# Nanobody design against Staphylococcus aureus TcaA

Target, the teicoplanin resistance associated membrane protein TcaA: MKNKLIEFFAGYSLANNAAFNQSDFDFVSSYIKKGSSFYDDVKKRVSKGSLMMISSPQIIDAEKHGDKITATVRLINENGKQVDKEYELEQGSQDRLQLIKTSEK

Starting nanobody (VHH): EVQLVESGGGVVQPGGSLRLSCVASRITISGDSMAWYRQTPGNQRDWLATIQPSGSTLYADSVKGRFTVSRDNAKNTVYLQMNSLRPEDTALYYCRDMIRFYWGQGTLVTVSS

Folding the sequences together gives this model.
Amino acid sequence: MKNKLIEFFAGYSLANNAAFNQSDFDFVSSYIKKGSSFYDDVKKRVSKGSLMMISSPQIIDAEKHGDKITATVRLINENGKQVDKEYELEQGSQDRLQLIKTSEK
Amino acid sequence: EVQLVESGGGVVQPGGSLRLSCVASRITISGDSMAWYRQTPGNQRDWLATIQPSGSTLYADSVKGRFTVSRDNAKNTVYLQMNSLRPEDTALYYCRDMIRFYWGQGTLVTVSS
């Protein structure tokens, strides 16, 4: 599980930053479950240029509860500061992982 | 069983071109972010390029301008066009589904002087 999350957040961080740098939500859209609050929030932030950047993601902790995964991710944000963010992911059919929610500590 | 099968690898001279294909079976990849990686012996797999369902693309600096990723959703296939190949491009090339974590078996590209 932890290795899948490491690879997921490596891919997601690149896609997220491209979405903001190029003002194009489609770079990241497949990583986020459509219909979730996080999907709408990221889409709005990209459209408004309200930067949210992810550098050097590190999985600090993760728990699985059925089809839901909660991960604490240590990262460098758009201000160059190290922060811890909590993410919720949903595991769908055929091993699909998508983000559904983020929470700040 | 879900499979990603790469093909199109081979031996080519420096400056040459190859086109790699990755065909998916038992999943539909049209809604998924797909990527190409490569690996040399004793090293981690290196990310090269990603293509989104929309067709948007992103490239590693080492291949930007030389490699082009594309997709044909009707054929459930992703492509990597590799131009101006160099000896350092010699590697095992993999495609990957970025949200389901499937890897192919790889296809070998050898660029020899």
């Amino acid at each position: 599980m932890k290795n899948k999350l490491i690879e997921f957040f490596a891919g997601y961080s690149l896609a997220n930053n491209a979405a903001f740098n190029q003002s194009d939500f489609d770079f990241v859209s497949s990583y986020i479950k459509k219909g979730s609050s996080f999907y709408d929030d990221v889409k709005k932030r990209v459209s408004k240029g309200s930067l949210m950047m992810i550098s050097s993601p590190q999985i600090i902790d993760a728990e699985k509860h059925g089809d839901k995964i909660t991960a604490t991710v240590r990262l460098i944000n758009e201000n160059g500061k190290q922060v811890d963010k909590e993410y919720e992911l949903e595991q769908g059919s055929q091993d699909r992982l998508q983000l559904i929610k983020t929470s700040e500590k | 069983e879900v499979q990603l099968v790469e093909s199109g690898g081979g031996v080519v001279q420096p400056g040459g071109s190859l086109r790699l294909s990755c065909v998916a079976s038992r999943i539909t990849i049209s809604g998924d972010s797909m990527a190409w990686y490569r690996q040399t012996p004793g090293n981690q797999r290196d990310w090269l390029a990603t293509i989104q369902p929309s067709g948007s693309t992103l490239y590693a600096d080492s291949v930007k301008g030389r490699f082009t990723v594309s997709r044909d959703n009707a054929k459930n296939t992703v492509y990597l066009q590799m131009n101006s190949l160099r000896p350092e491009d010699t590697a095992l090339y993999y495609c990957r589904d970025m949200i389901r974590f499937y890897w192919g078996q790889g296809t070998l590209v050898t660029v020899s002087s």

The site has two parts. Target helices present K4, E7, F8, L14, A18, D26, F27, S30 and Y31, with D24 in a nearby loop. A strand and loop stretch from S93 to L97 meets mainly the binder's CDR3. Numbering is sequential along each chain, without an antibody scheme.

All structures and outcomes here are computed, and real binding may differ. Each trial alters the best design so far, called the reference.

## Trial 1. S54K and S56N

In CDR2, S54 rests against target D26, while S56 hydrogen-bonds to target D24 and contacts F27. For this variant, the interface is predicted to bind better, and it becomes the reference. N56 keeps the serine's contacts, and K54 adds a salt bridge to D26. A positive charge probably suits this acidic patch, though the trial cannot separate the two changes.

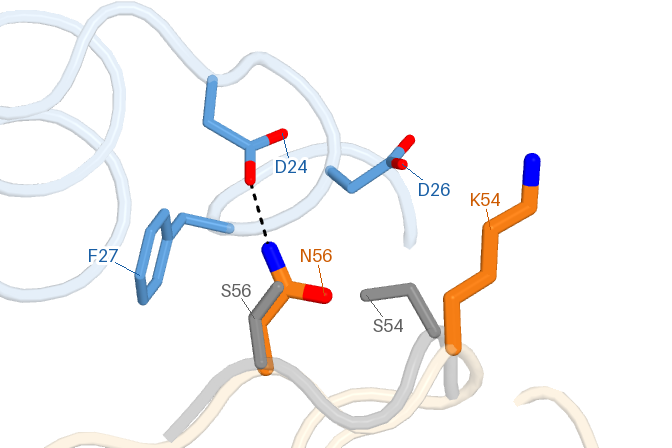
S54K and S56N beside target D24, D26 and F27, with old side chains gray, new ones orange and target residues blue. These views use one predicted model apiece and draw its polar contacts as dashes; the text goes by what most predictions agree on, which may be fewer bonds.

## Trial 2. I99V

I99 in CDR3 lies against target Y31 and R96 and shares a backbone hydrogen bond with L97. In the model, valine renders the binder less sticky toward the target, so isoleucine stays. V99 has the same partners, leaving the loss unexplained by contacts alone.

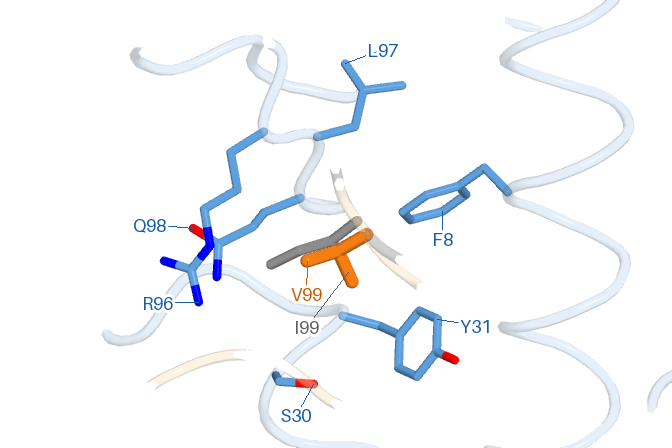
I99V with target Y31, R96 and L97.

## Trial 3. D32F and Q52L

D32 in CDR1 forms a salt bridge with target R96. Q52 in CDR2 touches target F27 and hydrogen-bonds to its backbone. It would seem that the pair leaves predicted affinity much lower, and it is dropped. The variant has no reliable modelled placement. Both changes replace a polar group with a bulky hydrophobic one, and either could be responsible.

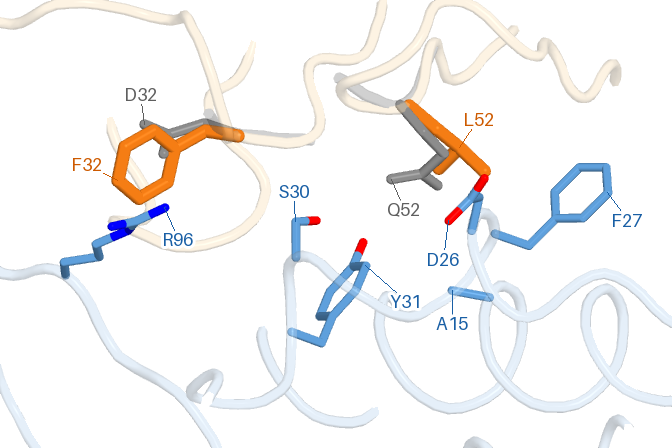
D32F and Q52L, overlaid on the reference pose, near target F27 and R96.

## Trial 4. T57P and R100F

T57 in CDR2 only grazes target F27. R100 in CDR3 hydrogen-bonds to the backbone of target S93 and Q94 and lies against R96, despite their like charges. Taken together, the changes appear to strongly disfavor predicted binding and are discarded. The model cannot dock the variant with confidence. Phenylalanine cannot supply arginine's hydrogen bonds, and proline may distort CDR2.

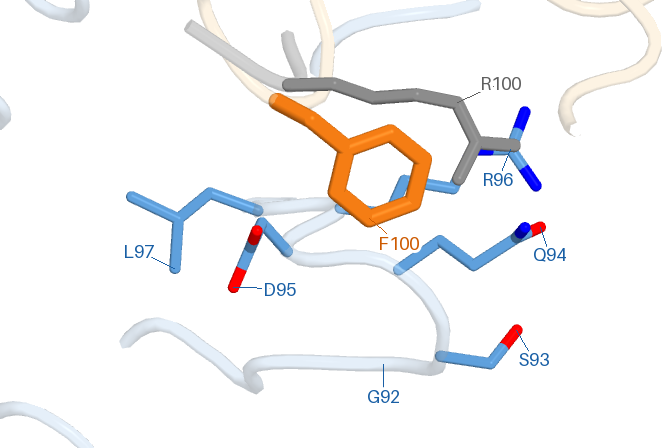
R100F, overlaid on the reference pose, near target S93, Q94 and R96.

## Trial 5. Q52L

This time only Q52, the partner of target F27, changes. Compared with the reference, leucine produces much looser predicted binding and is rejected. Again no dependable pose emerges, so this change alone could account for trial 3. Leucine gives up the hydrogen bond, and its branched end may fit poorly.

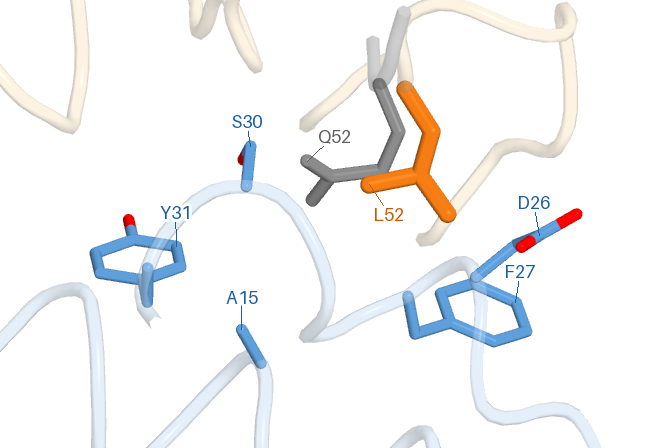
Q52L near target D26, F27 and S30.

## Trial 6. Q52A

Alanine now replaces the same glutamine beside target F27. For the Q52A variant, the interface is predicted to bind far better, making it the new reference. A52 nestles against target D26 and F27. Binder S33 gains a hydrogen bond to target S30, and K54 one through its backbone to D26, while binder D32 loses its salt bridge and S33 leaves target Y31.

The glutamine's hydrogen bond is evidently dispensable. Read alongside leucine, this suggests a cramped spot where a small side chain lets CDR2 settle closer.

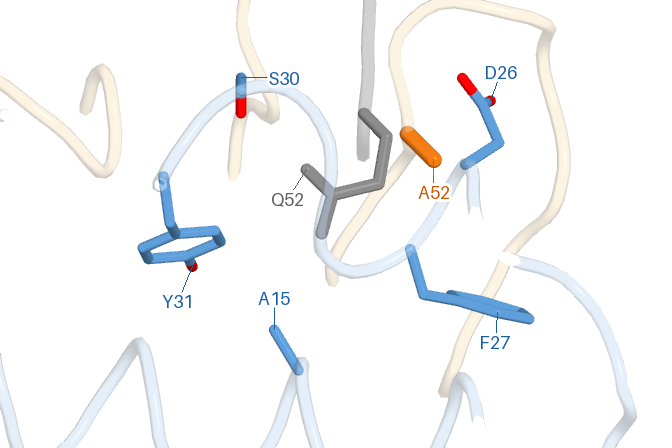
Q52A near target D26, F27 and S30.

## Trial 7. D32L

In the reference, D32 merely brushes target S30. Leucine renders the modelled binder far less sticky, so aspartate stays. L32 makes equally little contact, but binder I27 loses target Q94 and binder R100 loses its bond to S93. Local contacts do not explain this, though the aspartate may help shape CDR1 or offset target R96's charge.

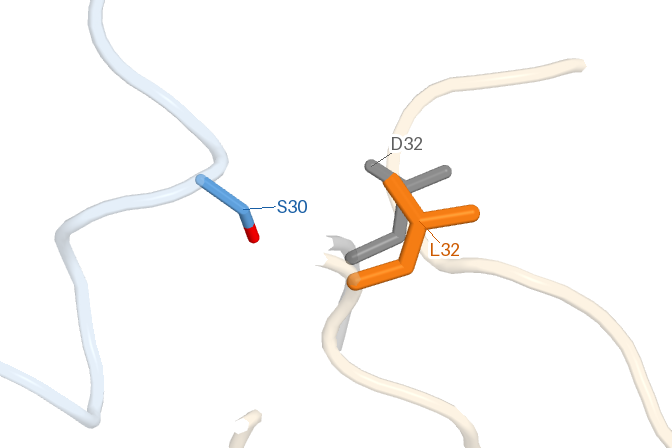
D32L beside target S30.

## Trial 8. P53G

P53 in CDR2 sits against target D26. It would seem that glycine leaves predicted affinity much lower, and proline is retained. G53 hardly reaches D26, and binder A52 loses target F27, even though the D32 salt bridge returns. Proline's rigid ring probably holds the loop in a useful shape.

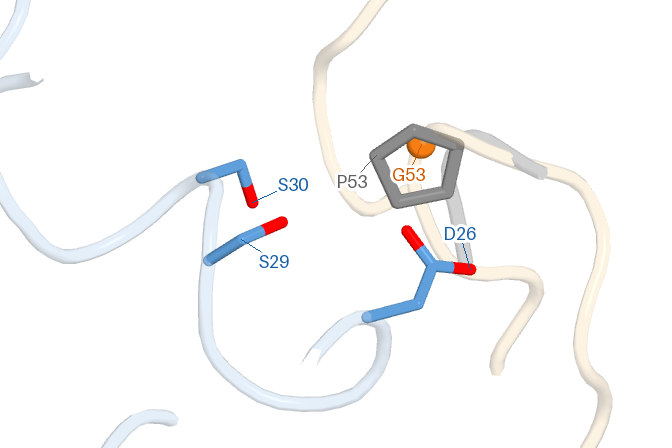
P53G near target D26, S29 and S30.

## Trial 9. T57R and F101R

T57 skims target F27, while F101 in CDR3 contacts target K4, E7, F8, D95 and L97. Together, the two arginines appear to strongly disfavor modelled binding and are not kept. R57 stays marginal, and R101 forms a salt bridge with D95 but loses the other four partners. One charge pair is probably poor compensation for broad aromatic packing.

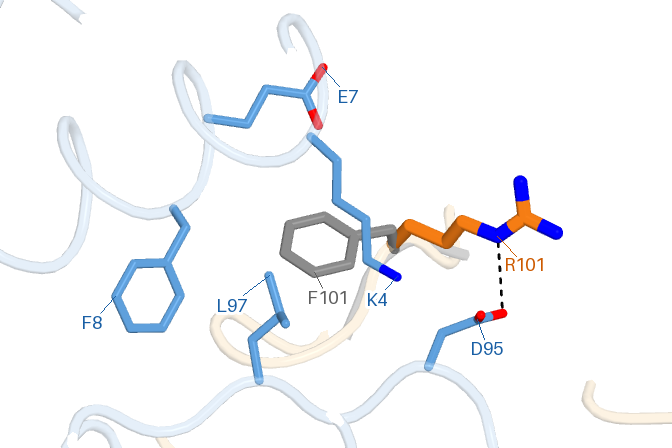
F101R among target K4, E7, F8, D95 and L97.

## Trial 10. G31T and D32Y

Both CDR1 residues have only glancing contact with target S30. Against the reference, the pair produces much looser predicted binding and is set aside. No trustworthy pose is available to explain why. Larger side chains may crowd the loop or restrict its backbone.

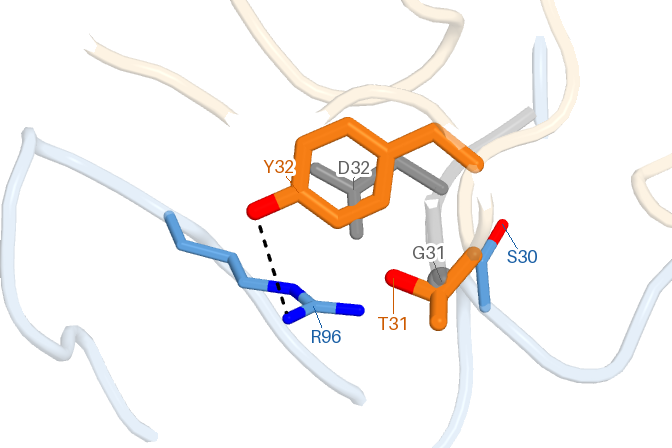
G31T and D32Y near target S30 and R96.

## Trial 11. N56S and I99F

N56 hydrogen-bonds to target D24 and touches F27. I99 contacts target Y31, R96 and Q98 and pairs with the L97 backbone. For this variant, the interface is predicted to bind far worse, and the reference stands. S56 adds bonds to target D26, but F99 reaches toward S30 and loses the L97 backbone bond. The ring may be too large, although neither change is tested alone.

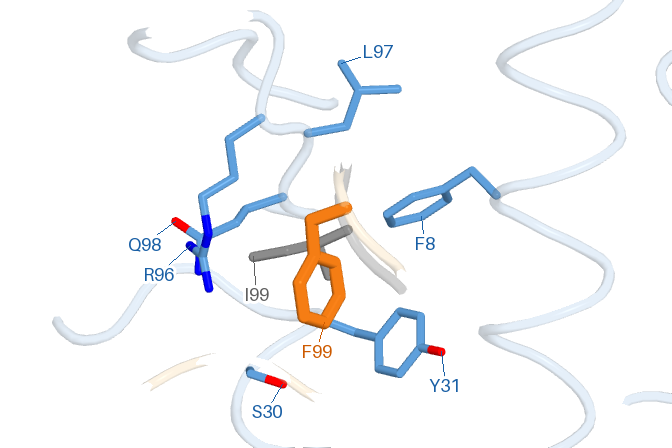
I99F with target S30, Y31, R96 and L97.

## Trial 12. T57Q and F101R

T57, at the edge of target F27, becomes glutamine, and F101 again trades its ring, seated between the target's first helix and L97, for arginine. The pair renders the binder far less sticky in the model and is dropped. Q57 remains peripheral. R101 bonds to the target D95 backbone but loses E7 and F8 and sits near the like-charged K4. Trial 9 shares F101R, making it the likelier cause.

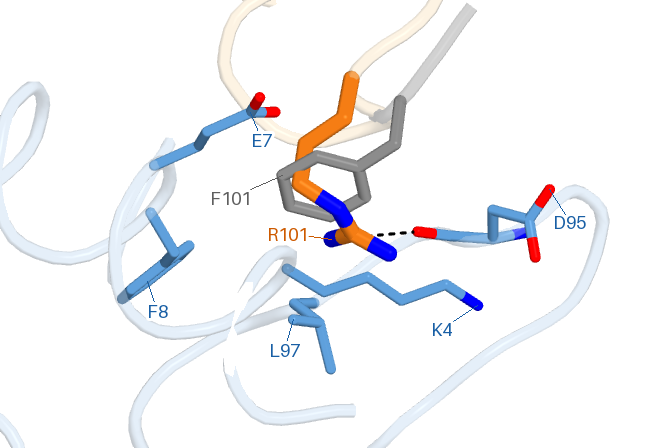
F101R with target K4, E7, F8, D95 and L97.

## Trial 13. G31Q and R100Y

G31 is barely within reach of target S30, while R100 bonds to the backbone of target S93 and Q94. It would seem that these changes leave computed affinity much lower, so neither is kept. Q31 adds little. Y100 lies against target Q94 and R96 without those bonds, and binder V2, R26 and I27 all lose Q94. Arginine may anchor this whole corner, though G31Q could contribute.

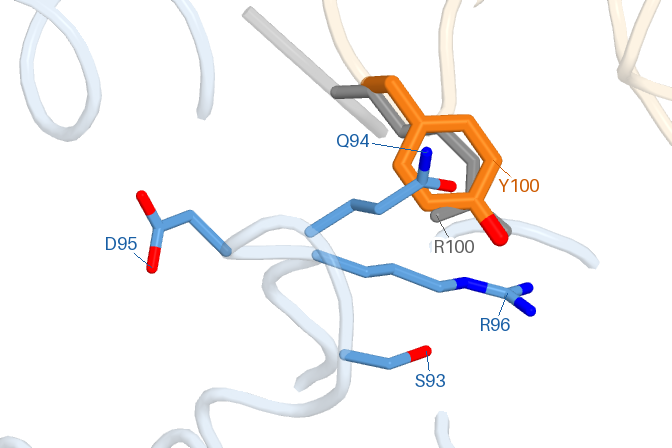
R100Y beside target S93, Q94 and R96.

## Trial 14. R26S and I99T

R26 in CDR1 bonds to target Q94 through its backbone. I99 contacts target Y31, R96 and Q98 and the L97 backbone. Taken together, the changes appear to favor predicted binding, and both enter the reference. S26 preserves the backbone bond. T99 keeps Y31 and L97 and hydrogen-bonds to target R96. Binder D32 regains its salt bridge, while F101 loses target E7 and F8.

Threonine is close to valine in size, so its hydroxyl may explain the contrast with trial 2. R26S could equally supply the gain.

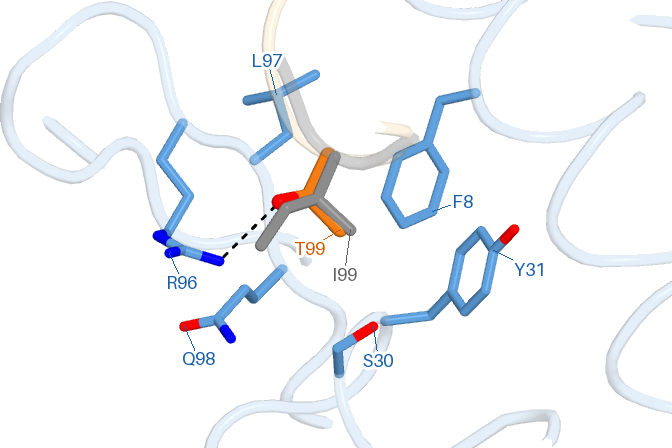
I99T with target Y31, R96 and L97.

## Trial 15. T99Q

T99 touches target Y31 and hydrogen-bonds to R96 and the L97 backbone. Compared with the reference, glutamine produces looser predicted binding, so threonine stays. Q99 keeps the backbone bond but trades Y31 and R96 for target S30. Polarity alone seems insufficient, as the longer side chain reaches a different partner.

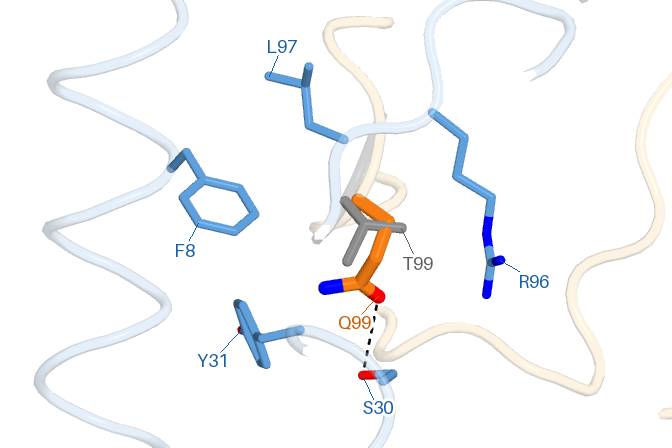
T99Q near target S30, Y31 and R96.

## Trial 16. N56S and T99F

N56 engages target D24 and F27, and T99 sits between target Y31 and R96. For this variant, the interface is predicted to bind far worse, and both changes are discarded. S56 again gains bonds to target D26. F99 keeps the L97 backbone bond this time but cannot hydrogen-bond to R96, and binder R100 loses its bond to target S93. Bulk at 99 remains a plausible cause, still entangled with N56S.

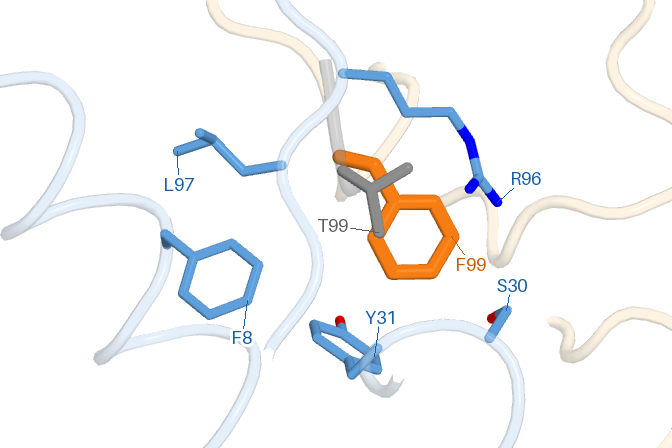
T99F near target S30, Y31, R96 and L97.

## Trial 17. K54S

K54 rests on target D26 and bonds to it through the binder backbone. Restoring serine renders the modelled binder less sticky, so lysine is kept. S54 retains both contacts and even adds a hydrogen bond, while binder S33 loses target Y31. Lysine's attraction to the acidic patch may matter even without a direct salt bridge, consistent with trial 1.

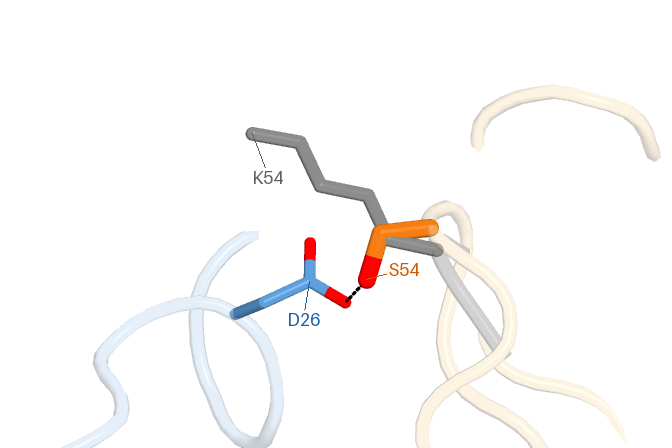
K54S beside target D26.

## Trial 18. P53Y and R100D

P53 now only brushes target D26, S29 and S30. R100 bonds to the target S93 and Q94 backbone and contacts D95 and R96. It would seem that the pair leaves predicted affinity much lower, and it is rejected. The model finds no convincing pose. Aspartate might complement target R96, but it cannot donate arginine's hydrogen bonds, and losing proline may also unsettle CDR2.

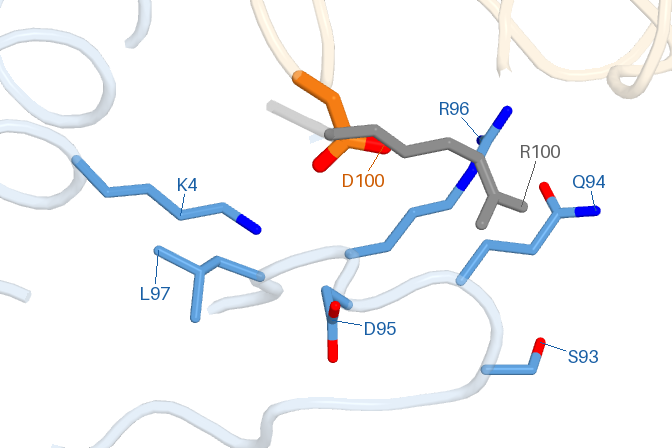
R100D near target S93, Q94, D95 and R96.

## What the target wants

The best design comes from trial 14 and carries R26S, Q52A, S54K, S56N and I99T. It has a confidently modelled interface and is predicted to bind far better than the start.

Final sequence: EVQLVESGGGVVQPGGSLRLSCVASSITISGDSMAWYRQTPGNQRDWLATIAPKGNTLYADSVKGRFTVSRDNAKNTVYLQMNSLRPEDTALYYCRDMTRFYWGQGTLVTVSS

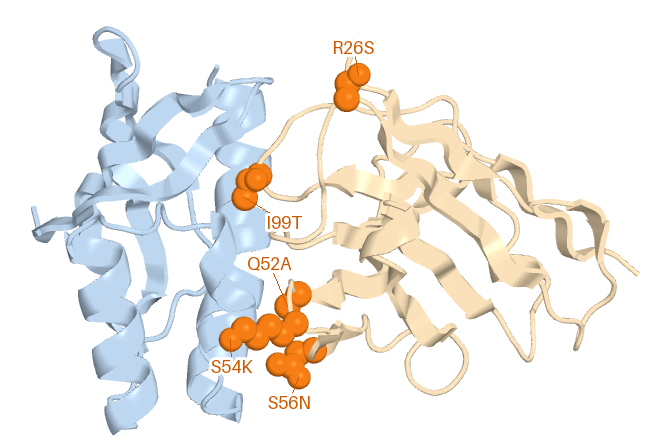
The final complex, with the target pale blue, the binder pale orange and side chains that differ from the start as orange spheres.

Against target D24, D26 and F27, the predictions favor a compact CDR2 with small alanine at 52, rigid proline at 53 and positive lysine at 54. These preferences each rest on a single-change trial, as does keeping aspartate at binder 32 near target R96. Binder N56 supplies a hydrogen bond to target D24, though its own benefit is not isolated.

Along target S93 to L97, the predictions favor compact threonine at binder 99, arginine at 100 for bonds to the target backbone, and phenylalanine at 101 for packing on K4 and L97. This evidence comes mostly from paired changes. Binder Y102 also holds target Q94 and D95 but is never varied.

The modelled results argue against leucine at binder 32 or 52, glycine at 53, and valine or glutamine at 99. With less certainty, they discourage aromatic rings at 99 or 100 and arginine at 101, even where these create new contacts.